Our target was the LPS export ABC transporter periplasmic protein LptC from Hymenobacter, and the binder was a minibinder of 82 residues.

Target sequence: MKSGQWLAGWLLMGPVLLSAGCHKADEVAAKPIDYQGPTVETRNVLLLYSDSARLRVRLKAPLEQGFESGDRVYPEGVALTFMDQEGETVANTITGKYGRYQRNQNLFTIRGDVRVTNVAKQQRMNTEEAFYDQNKASIYTKPETEIKVTTPTEVLTGRGLTANQDFSLYKILDPTGEFTVQEGSPVAAPVTLSTDTAP
Starting binder sequence: MKKITIRIRRLKDGKLRVVISIKGGEMEPRGPSNLARYLEQLKDQLDDDDDTEITFEPDDDDDDEFVEKVLEKIEKFLRKKR

Predicted starting complex, target first:
């Protein structure tokens, strides 16, 4: 008595037709304007670059946007990890809230809470914008960009930095060094005073 | 012209904070630096450059005899001829 209505309702399911009709995107109209947005998006990107069977560089990002130019943008953050010569331990890292890769220049631009860390020396550089030049294996900032380098023993600030890729050697423009020393027998000979007379 | 400014402040726990600023110049730190190595690098630059101005700025409390002695020692070190 109720069975006949089931078959008729099943045969006329409109949702299938609606889905097919909504995908007019297959109609490849000529691109109506200069589309300058990304052409490919990839989430949870992990890129491994190896040389002679040894891992050299790792890139991680939540989102990679690829462009027709071959450029890539990392609008949700980027982390570059550089391995030591053996490819076994981390030598240096570069992180930021935003990244851009310019393919024609082999140049990364990293922006927002940028941190460059040399693990072995416990050296960290903080800035708002830095560049990694793959061709020269160098890290640099614009000469006007404020930078801060922190080590276990010192804090250096300045406007402009250049460094090698693993951040083991660096040069700072117009630096300000800040040192905290204990009275008595500092390592430095020129500053050897006791404060036993003060307190 | 290179300008070097040196400031020293005594901290609450008795330590000294030494701040050295360079304008019109650059620094390439050598390894894990401390104040002594930084001053040696600075002195080497002074010996190679005759167009450098050095200013010693006291902290807000000019009565701190310890700070004055440390400033004097740094000044003598940097100005000592080769």
């Amino acid at each position: 008595m109720k069975s006949g209505q089931w078959l008729a309702g099943w045969l006329l399911m409109g949702p299938v037709l609606l889905s097919a009709g909504c995908h007019k995107a297959d109609e490849v109209a000529a691109k109506p304007i200069d589309y300058q947005g990304p052409t490919v998006e990839t989430r949870n990107v992990l890129l491994l670059y190896s040389d002679s069977a040894r891992l050299r560089v790792r890139l991680k990002a939540p989102l990679e946007q690829g462009f027709e130019s071959g450029d890539r943008v990392y609008p949700e953050g980027v982390a570059l990890t550089f391995m030591d010569q053996e490819g076994e331990t981390v030598a240096n890292t570069i992180t930021g809230k935003y990244g851009r890769y310019q393919r024609n220049q082999n140049l990364f631009t990293i922006r927002g809470d940028v941190r460059v860390t040399n693990v072995a020396k416990q050296q960290r550089m903080n800035t708002e914008e830095a560049f990694y030049d793959q061709n020269k294996a160098s890290i640099y900032t614009k000469p006007e960009t404020e930078i801060k380098v922190t080590t276990p023993t010192e804090v250096l600030t300045g406007r402009g930095l250049t460094a090698n890729q693993d951040f083991s050697l660096y040069k700072i423009l117009d630096p300000t060094g800040e040192f905290t020393v204990q009275e008595g027998s500092p390592v430095a000979a020129p500053v050897t005073l006791s404060t036993d007379t003060a307190p | 012209m290179k300008k070097i400014t040196i400031r020293i402040r005594r901290l609450k726990d008795g330590k000294l904070r030494v701040v050295i600023s360079i304008k019109g110049g650059e620094m390439e730190p050598r390894g894990p630096s401390n104040l002594a190595r930084y001053l040696e690098q600075l002195k080497d630059q002074l010996d190679d450059d005759d167009d450098t101005e050095i200013t010693f700025e006291p902290d807000d409390d000019d009565d701190d005899e310890f700070v004055e002695k440390v400033l004097e020692k740094i000044e003598k070190f940097l100005r000592k001829k080769r």

Nothing you'll hear was measured at the bench: the structures, the contacts and every effect on binding are computed predictions.

The first design carried A36Q + F66E. In the binder's first helix, A36 only grazed V187 and A188 of the target. F66, in the second helix, packed against the target's E183, L193, S194 and T195. Computed binding was essentially unchanged, so the parent sequence stayed as it was. Q36 now reached L193, while E66 made only light contact around Q182, E183 and G184. Putting a negative charge near E183 may have offset whatever the glutamine gained.

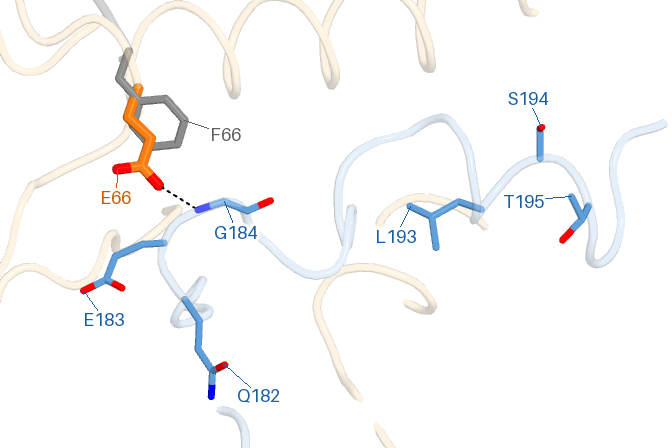
F66E close-up, with the old side chain in gray, the new one in orange and target residues, including E183 and L193, in blue. Each close-up shows one of several predicted models, with close polar atoms joined by dashes; the text follows the consensus of the predictions, so the two can differ.

Next came V18W + F66T. V18 sat in the binder's second strand, paired backbone to backbone with the target's F179. F66 still had the helix 2 contacts I just described. This design was predicted to destabilize the complex severely, and the parent sequence was kept. The model gave no trustworthy placement for either new residue. Tryptophan is far larger than valine and may not have fitted in that strand, though the pair doesn't prove it was to blame.

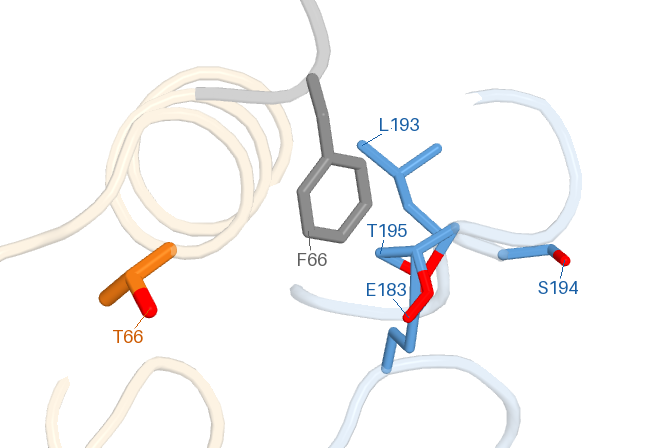
F66T close-up, laid onto the parent's pose, with target residues E183, L193, S194 and T195.

Then we moved to strand 3, with E28L + P29L. E28 lightly touched the target's Y170 and K171, and P29 packed on L156 and Y170. Computed binding went up by a large margin, and both leucines entered the parent sequence. L28 now packed on L169, while L29 packed on Y170 and also paired with it backbone to backbone. Nearby, R17 gained a hydrogen bond to T180, G31 paired with the backbone of S168, and P32 packed on K121. Proline restricts backbone hydrogen bonding and leucine doesn't, which probably helped, but the two mutations were never separated.

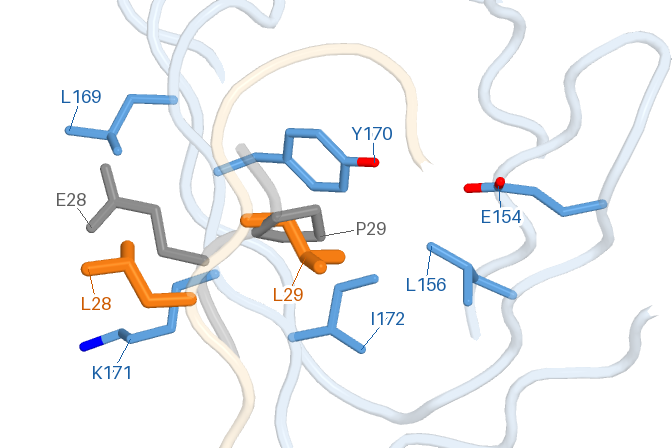
P29L and E28L close-up, with target residues including L156, L169, Y170 and K171.

On that new parent, the following design combined L16V + K73L + I74L. L16, in strand 2, both paired with the backbone of the target's V181 and packed on it. K73 and I74, in helix 2, made slight contact with V191, and K73 also brushed T197. Computed binding fell drastically, so none of the three was carried forward. No reliable position emerged for the new side chains. Valine is smaller than leucine and may have filled the space at V181 less well, but the helix changes could equally have contributed.

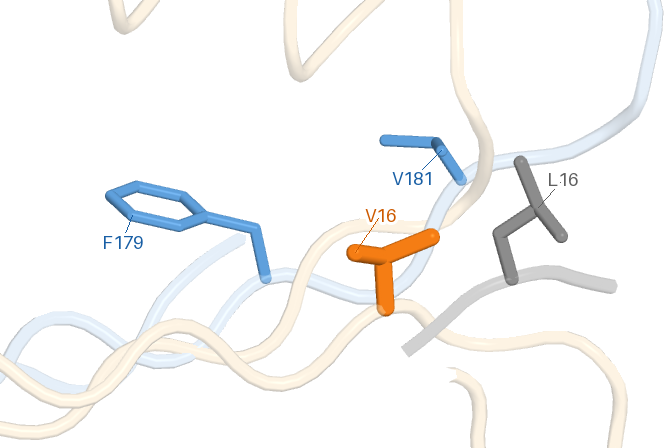
L16V close-up, laid onto the parent's pose, with target residues F179 and V181.

I22V + L29F changed one residue in each of the two central strands. I22 paired with the backbone of P175 and packed on it; L29 did the same with Y170. The combination was predicted to impair binding badly, and the parent sequence stood. Again, the model couldn't place the replacements with confidence. Phenylalanine is bulkier than leucine and may have been hard to accommodate, but I22V was there too, so the loss can't be assigned.

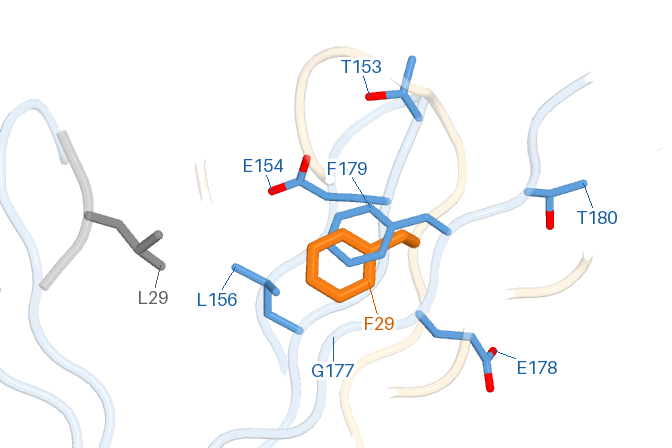
L29F close-up, laid onto the parent's pose, with target residues including E154, L156 and F179.

What about L28R + F77A? L28 packed on the target's L169, and F77, in helix 2, packed on V191. Predicted binding hardly moved, and the parent sequence remained in place. R28 lightly touched Y170 and K171, A77 had no steady contact, and R17 lost its hydrogen bond to T180. So neither of those two greasy contacts looked indispensable, unless opposing effects cancelled out.

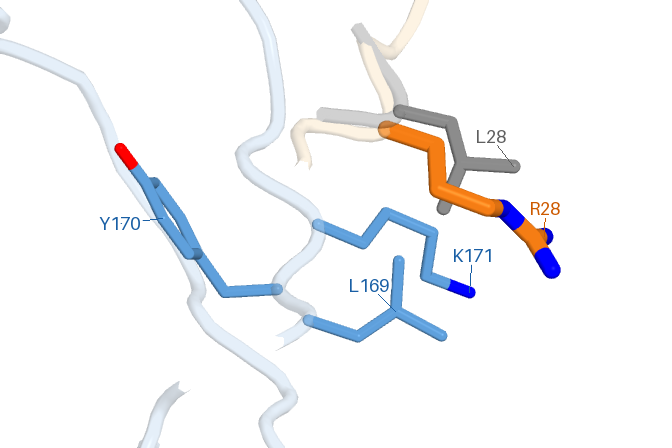
L28R close-up, with target residues L169, Y170 and K171.

The next design brought in V19M + S33F + A36V. V19, in strand 2, packed on E178. S33, in a loop, used its backbone to hydrogen-bond with T153 and E154. A36 had no steady contact in this parent. The result was level with the parent sequence, which was retained. M19 packed on T176 and E178, F33 covered E154, L156 and F179, and V36 just reached A189. Meanwhile P32 lost K121 and L35 lost V181, so the new hydrophobic contacts may simply have replaced old ones.

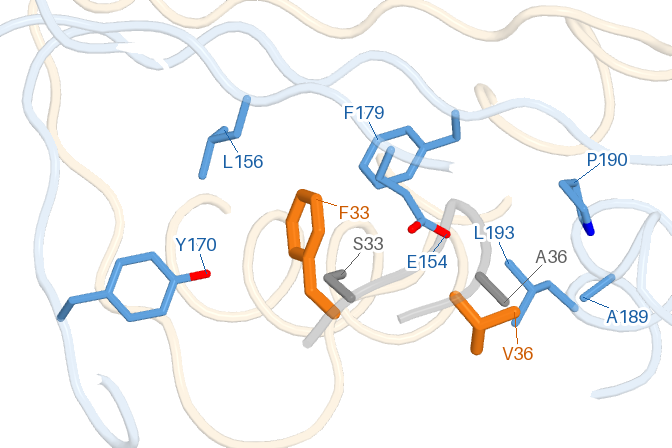
S33F and A36V close-up, with target residues including E154, L156, F179 and A189.

R17K + K69L came after that. R17, in strand 2, packed on E178 and hydrogen-bonded to T180; K69, in helix 2, barely met A198. Computed binding stayed flat, and so did the parent sequence. K17 made light contact with E178 and F179, and L69 touched nothing steadily. Lysine keeps the positive charge beside E178, which may be why the swap was tolerated.

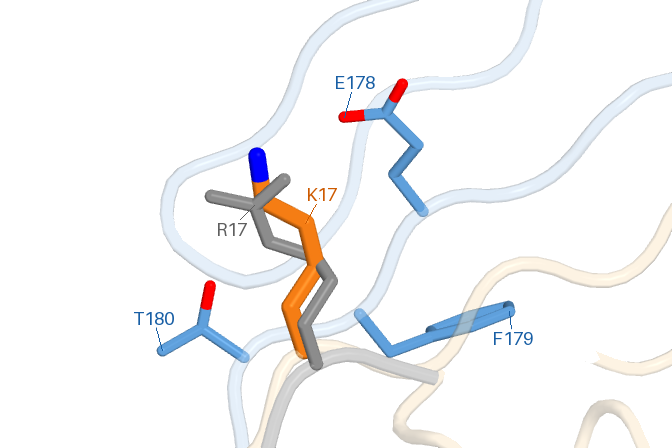
R17K close-up, with target residues E178, F179 and T180.

R17K returned in another combination, R17K + G31S + F66A. The arginine's contacts were as before. G31, in a loop, paired with the backbone of S168, and F66 in this parent packed on E183. There was no meaningful change in predicted binding, and nothing was adopted. K17 formed a salt bridge with E178. S31 kept the S168 pairing, packed on K121 and hydrogen-bonded to Q123, and A66 still packed on E183. With the main contacts preserved, a neutral result seems reasonable.

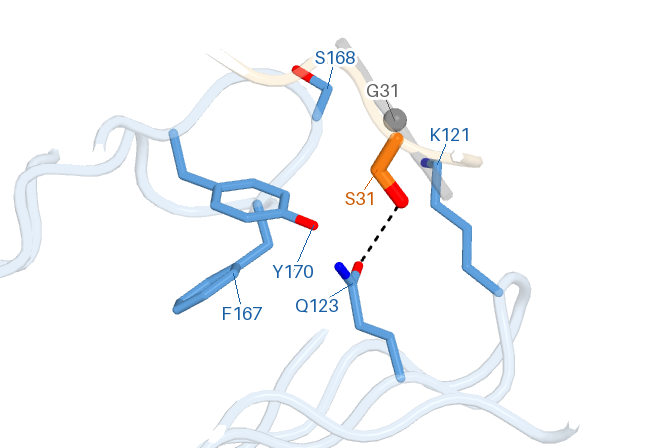
G31S close-up, with target residues including K121, Q123 and S168.

K15L + L16M + K73H altered two neighbors in strand 2 and one residue in helix 2. K15 packed on T180 and Q182, L16 held V181, and K73 skimmed V191 and T197. This design was predicted to weaken the complex greatly, so the parent sequence was left alone. None of the new residues had a dependable position. Replacing a charged lysine with leucine beside polar T180 and Q182 may have been unfavorable, but three mutations changed together.

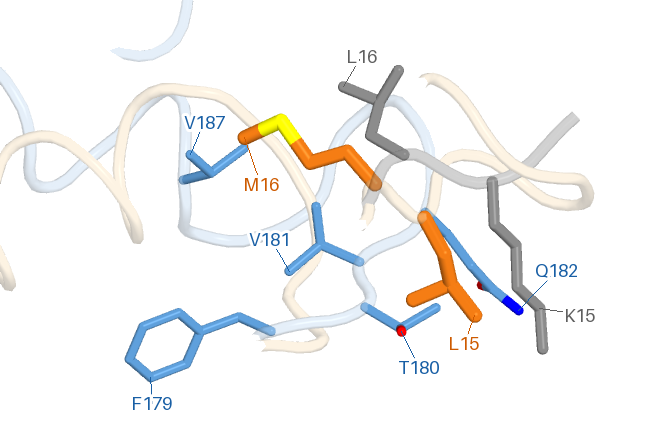
L16M and K15L close-up, laid onto the parent's pose, with target residues including T180, V181 and Q182.

With R17H + I20L + F77L, the positions were the arginine facing E178 and T180, the strand 2 isoleucine paired with the backbone of G177, and the helix 2 phenylalanine on V191. Computed binding dropped steeply, and the parent sequence held. The model offered no confident arrangement of the replacements. Histidine is mostly uncharged near neutral pH, so it may partner E178 less well than arginine or lysine. That's only one candidate among three.

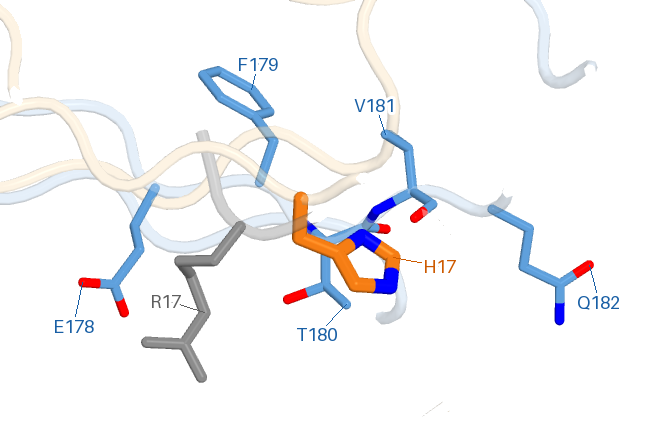
R17H close-up, laid onto the parent's pose, with target residues including E178, F179 and T180.

L16G + R17L + G25A again touched strand 2, plus the loop after it. L16 packed on and paired with V181, R17 met E178 and T180, and G25 hydrogen-bonded through its backbone to D174. The mutations were together predicted to destabilize the complex strongly, and all three were dropped. Their new contacts couldn't be read with any confidence. Leucine at 17 has no charge to offer E178, a plausible part of the loss, though not an isolated one.

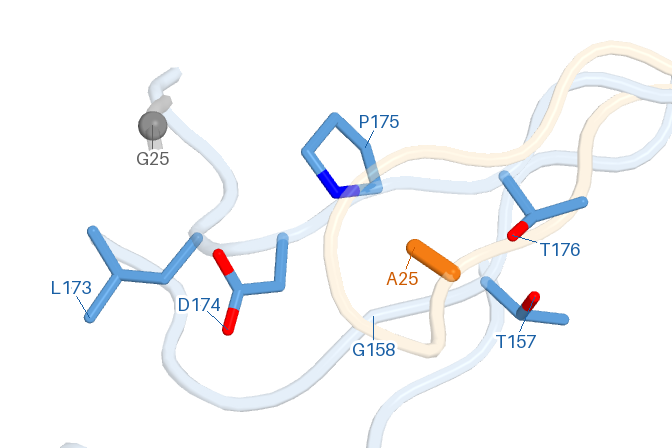
G25A close-up, laid onto the parent's pose, with target residues including L173, D174 and P175.

For E26I + P32H, start with the old contacts. E26, in strand 3, packed on K171 and L173 and formed a salt bridge with K171. P32, in the following loop, packed on K121 and Q123. Predicted binding came out about even, leaving the parent sequence unchanged. I26 still packed on K171 without the salt bridge, and H32 kept K121. The remaining packing may have compensated for the lost charge pair.

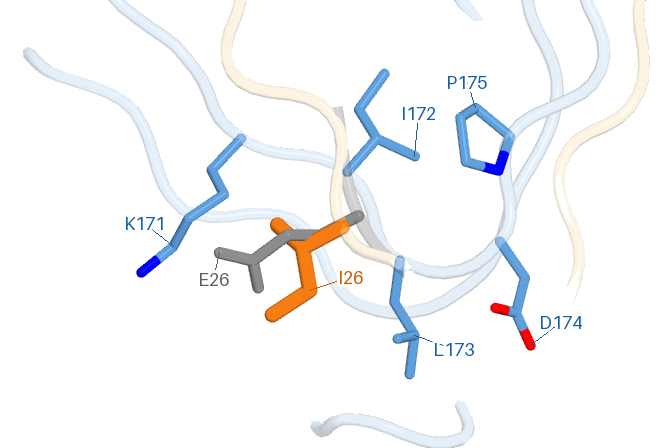
E26I close-up, with target residues including K171, L173 and D174.

G31S + K73E paired a loop mutation with a helix 2 mutation. G31 was bonded to the backbone of S168, and K73 had only faint contact with V191 and T197. Computed binding went down dramatically, and the parent sequence survived. There was no believable placement for either residue. The contacts don't explain this one, especially since G31S had been neutral alongside R17K and F66A.

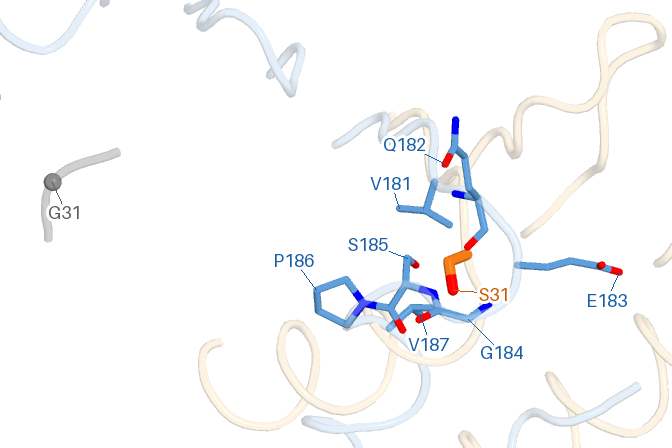
G31S close-up, laid onto the parent's pose, with target residues including V181, E183 and V187.

G31S appeared again in G31S + E40K + F77Y. G31 still paired with S168, E40 in helix 1 had no steady target contact, and F77 packed on V191. The design was predicted to impair binding heavily, so we kept the parent sequence. Once more, the new side chains had no settled position. Tyrosine's polar hydroxyl may suit the V191 surface less well than phenylalanine, but that remains a guess with three changes in play.

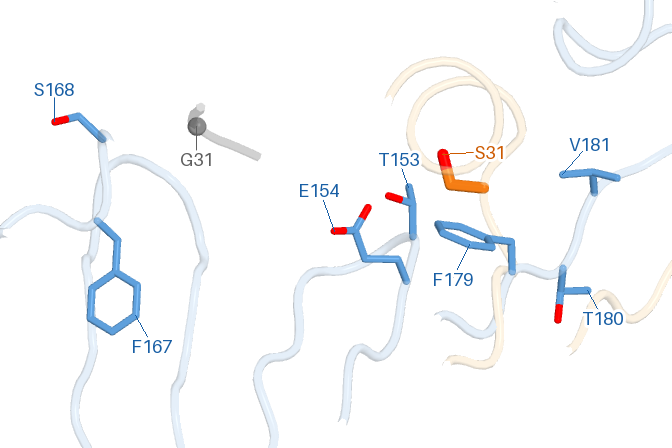
G31S close-up, laid onto the parent's pose, with target residues including T153, S168 and F179.

A36Q + F66A + K73E worked entirely in the helices. A36 lacked a steady contact, F66 packed on E183, and K73 lightly touched V191 and T197. This time the complex was predicted to be more stable, by a clear margin, and all three mutations joined the parent sequence. Q36 brushed V187 and P190, A66 kept E183, and E73 shifted to light contact with V187 and A188. R17 lost its hydrogen bond to T180. These modest contacts don't account for the gain, and no single mutation can claim it.

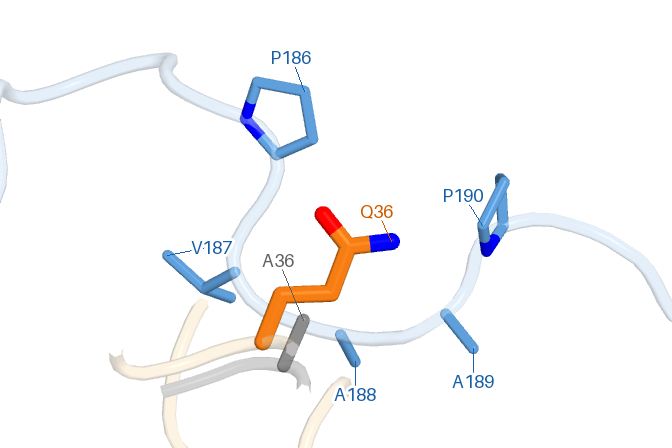
A36Q close-up, with target residues V187, A188, A189 and P190 among those drawn.

From that parent, we looked at R10Q + L28I + N34Q. R10, in strand 1, formed a salt bridge with E183; L28 packed on L169; and N34, in a loop, lightly touched E154 and F179. Computed binding collapsed, and the parent sequence was not updated. The model couldn't position the replacements convincingly. Neutral glutamine can't maintain the salt bridge with E183, which may have mattered, but the other two changes cloud the picture.

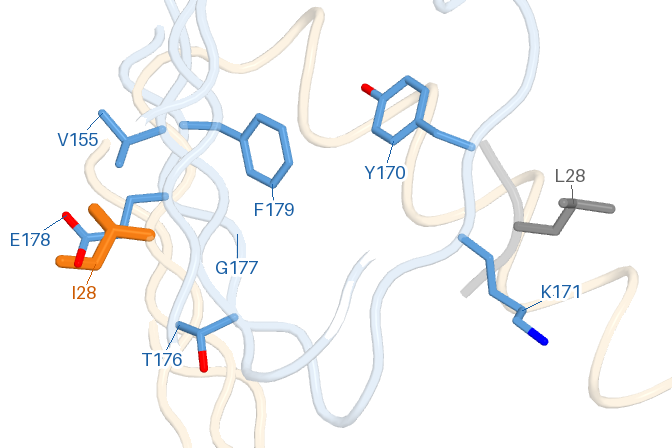
L28I close-up, laid onto the parent's pose, with target residues including Y170, K171 and F179.

So the overall best was the starting sequence with E28L + P29L + A36Q + F66A + K73E, predicted to bind far better than the start.

Final binder sequence: MKKITIRIRRLKDGKLRVVISIKGGEMLLRGPSNLQRYLEQLKDQLDDDDDTEITFEPDDDDDDEAVEKVLEEIEKFLRKKR

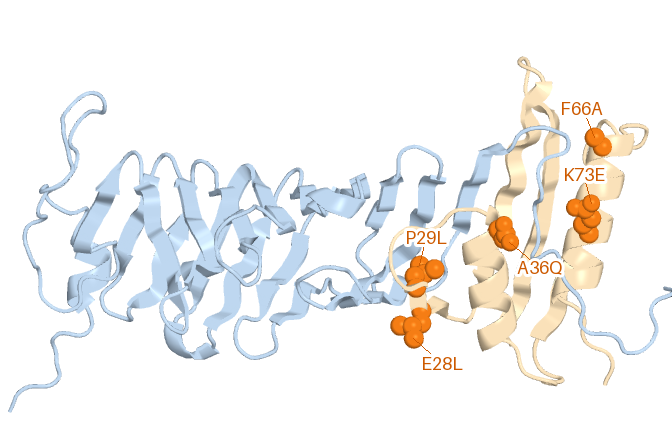
The whole final complex, with the target in pale blue, the binder in pale orange and the side chains that differ from the start as orange spheres.

What does this target want from a binder? The predictions favor two strands that pair with its exposed backbone. In strand 2, L16, V18, I20 and I22 line up with V181, F179, G177 and P175. Every design that changed one of those four lost heavily, always with other mutations present, so keeping these hydrophobic residues is the cautious choice. In strand 3, M27 and L29 pair with I172 and Y170. Leucine at 29 came with the largest gain, while phenylalanine there appeared in a losing pair.

Around that core, the predictions favor a positive charge at 17 to face E178: lysine was tolerated twice, whereas histidine and leucine appeared only in losing combinations. R10 facing E183 and K15 beside T180 and Q182 also look worth keeping. Position 28 is less clear, since leucine arrived with the big gain, yet arginine held level alongside F77A. E26's salt bridge with K171 seems helpful but not essential.

In the helices, L35 and Y38 supply hydrophobic and aromatic contact around F179. A small alanine at 66 was compatible with good predictions, and large side chains weren't required at 66 or 77. Be careful with G31S and K73E: each was acceptable in one combination and present in a failure in another. Above all, avoid disturbing the paired strands, and test mutations singly before assigning credit or blame.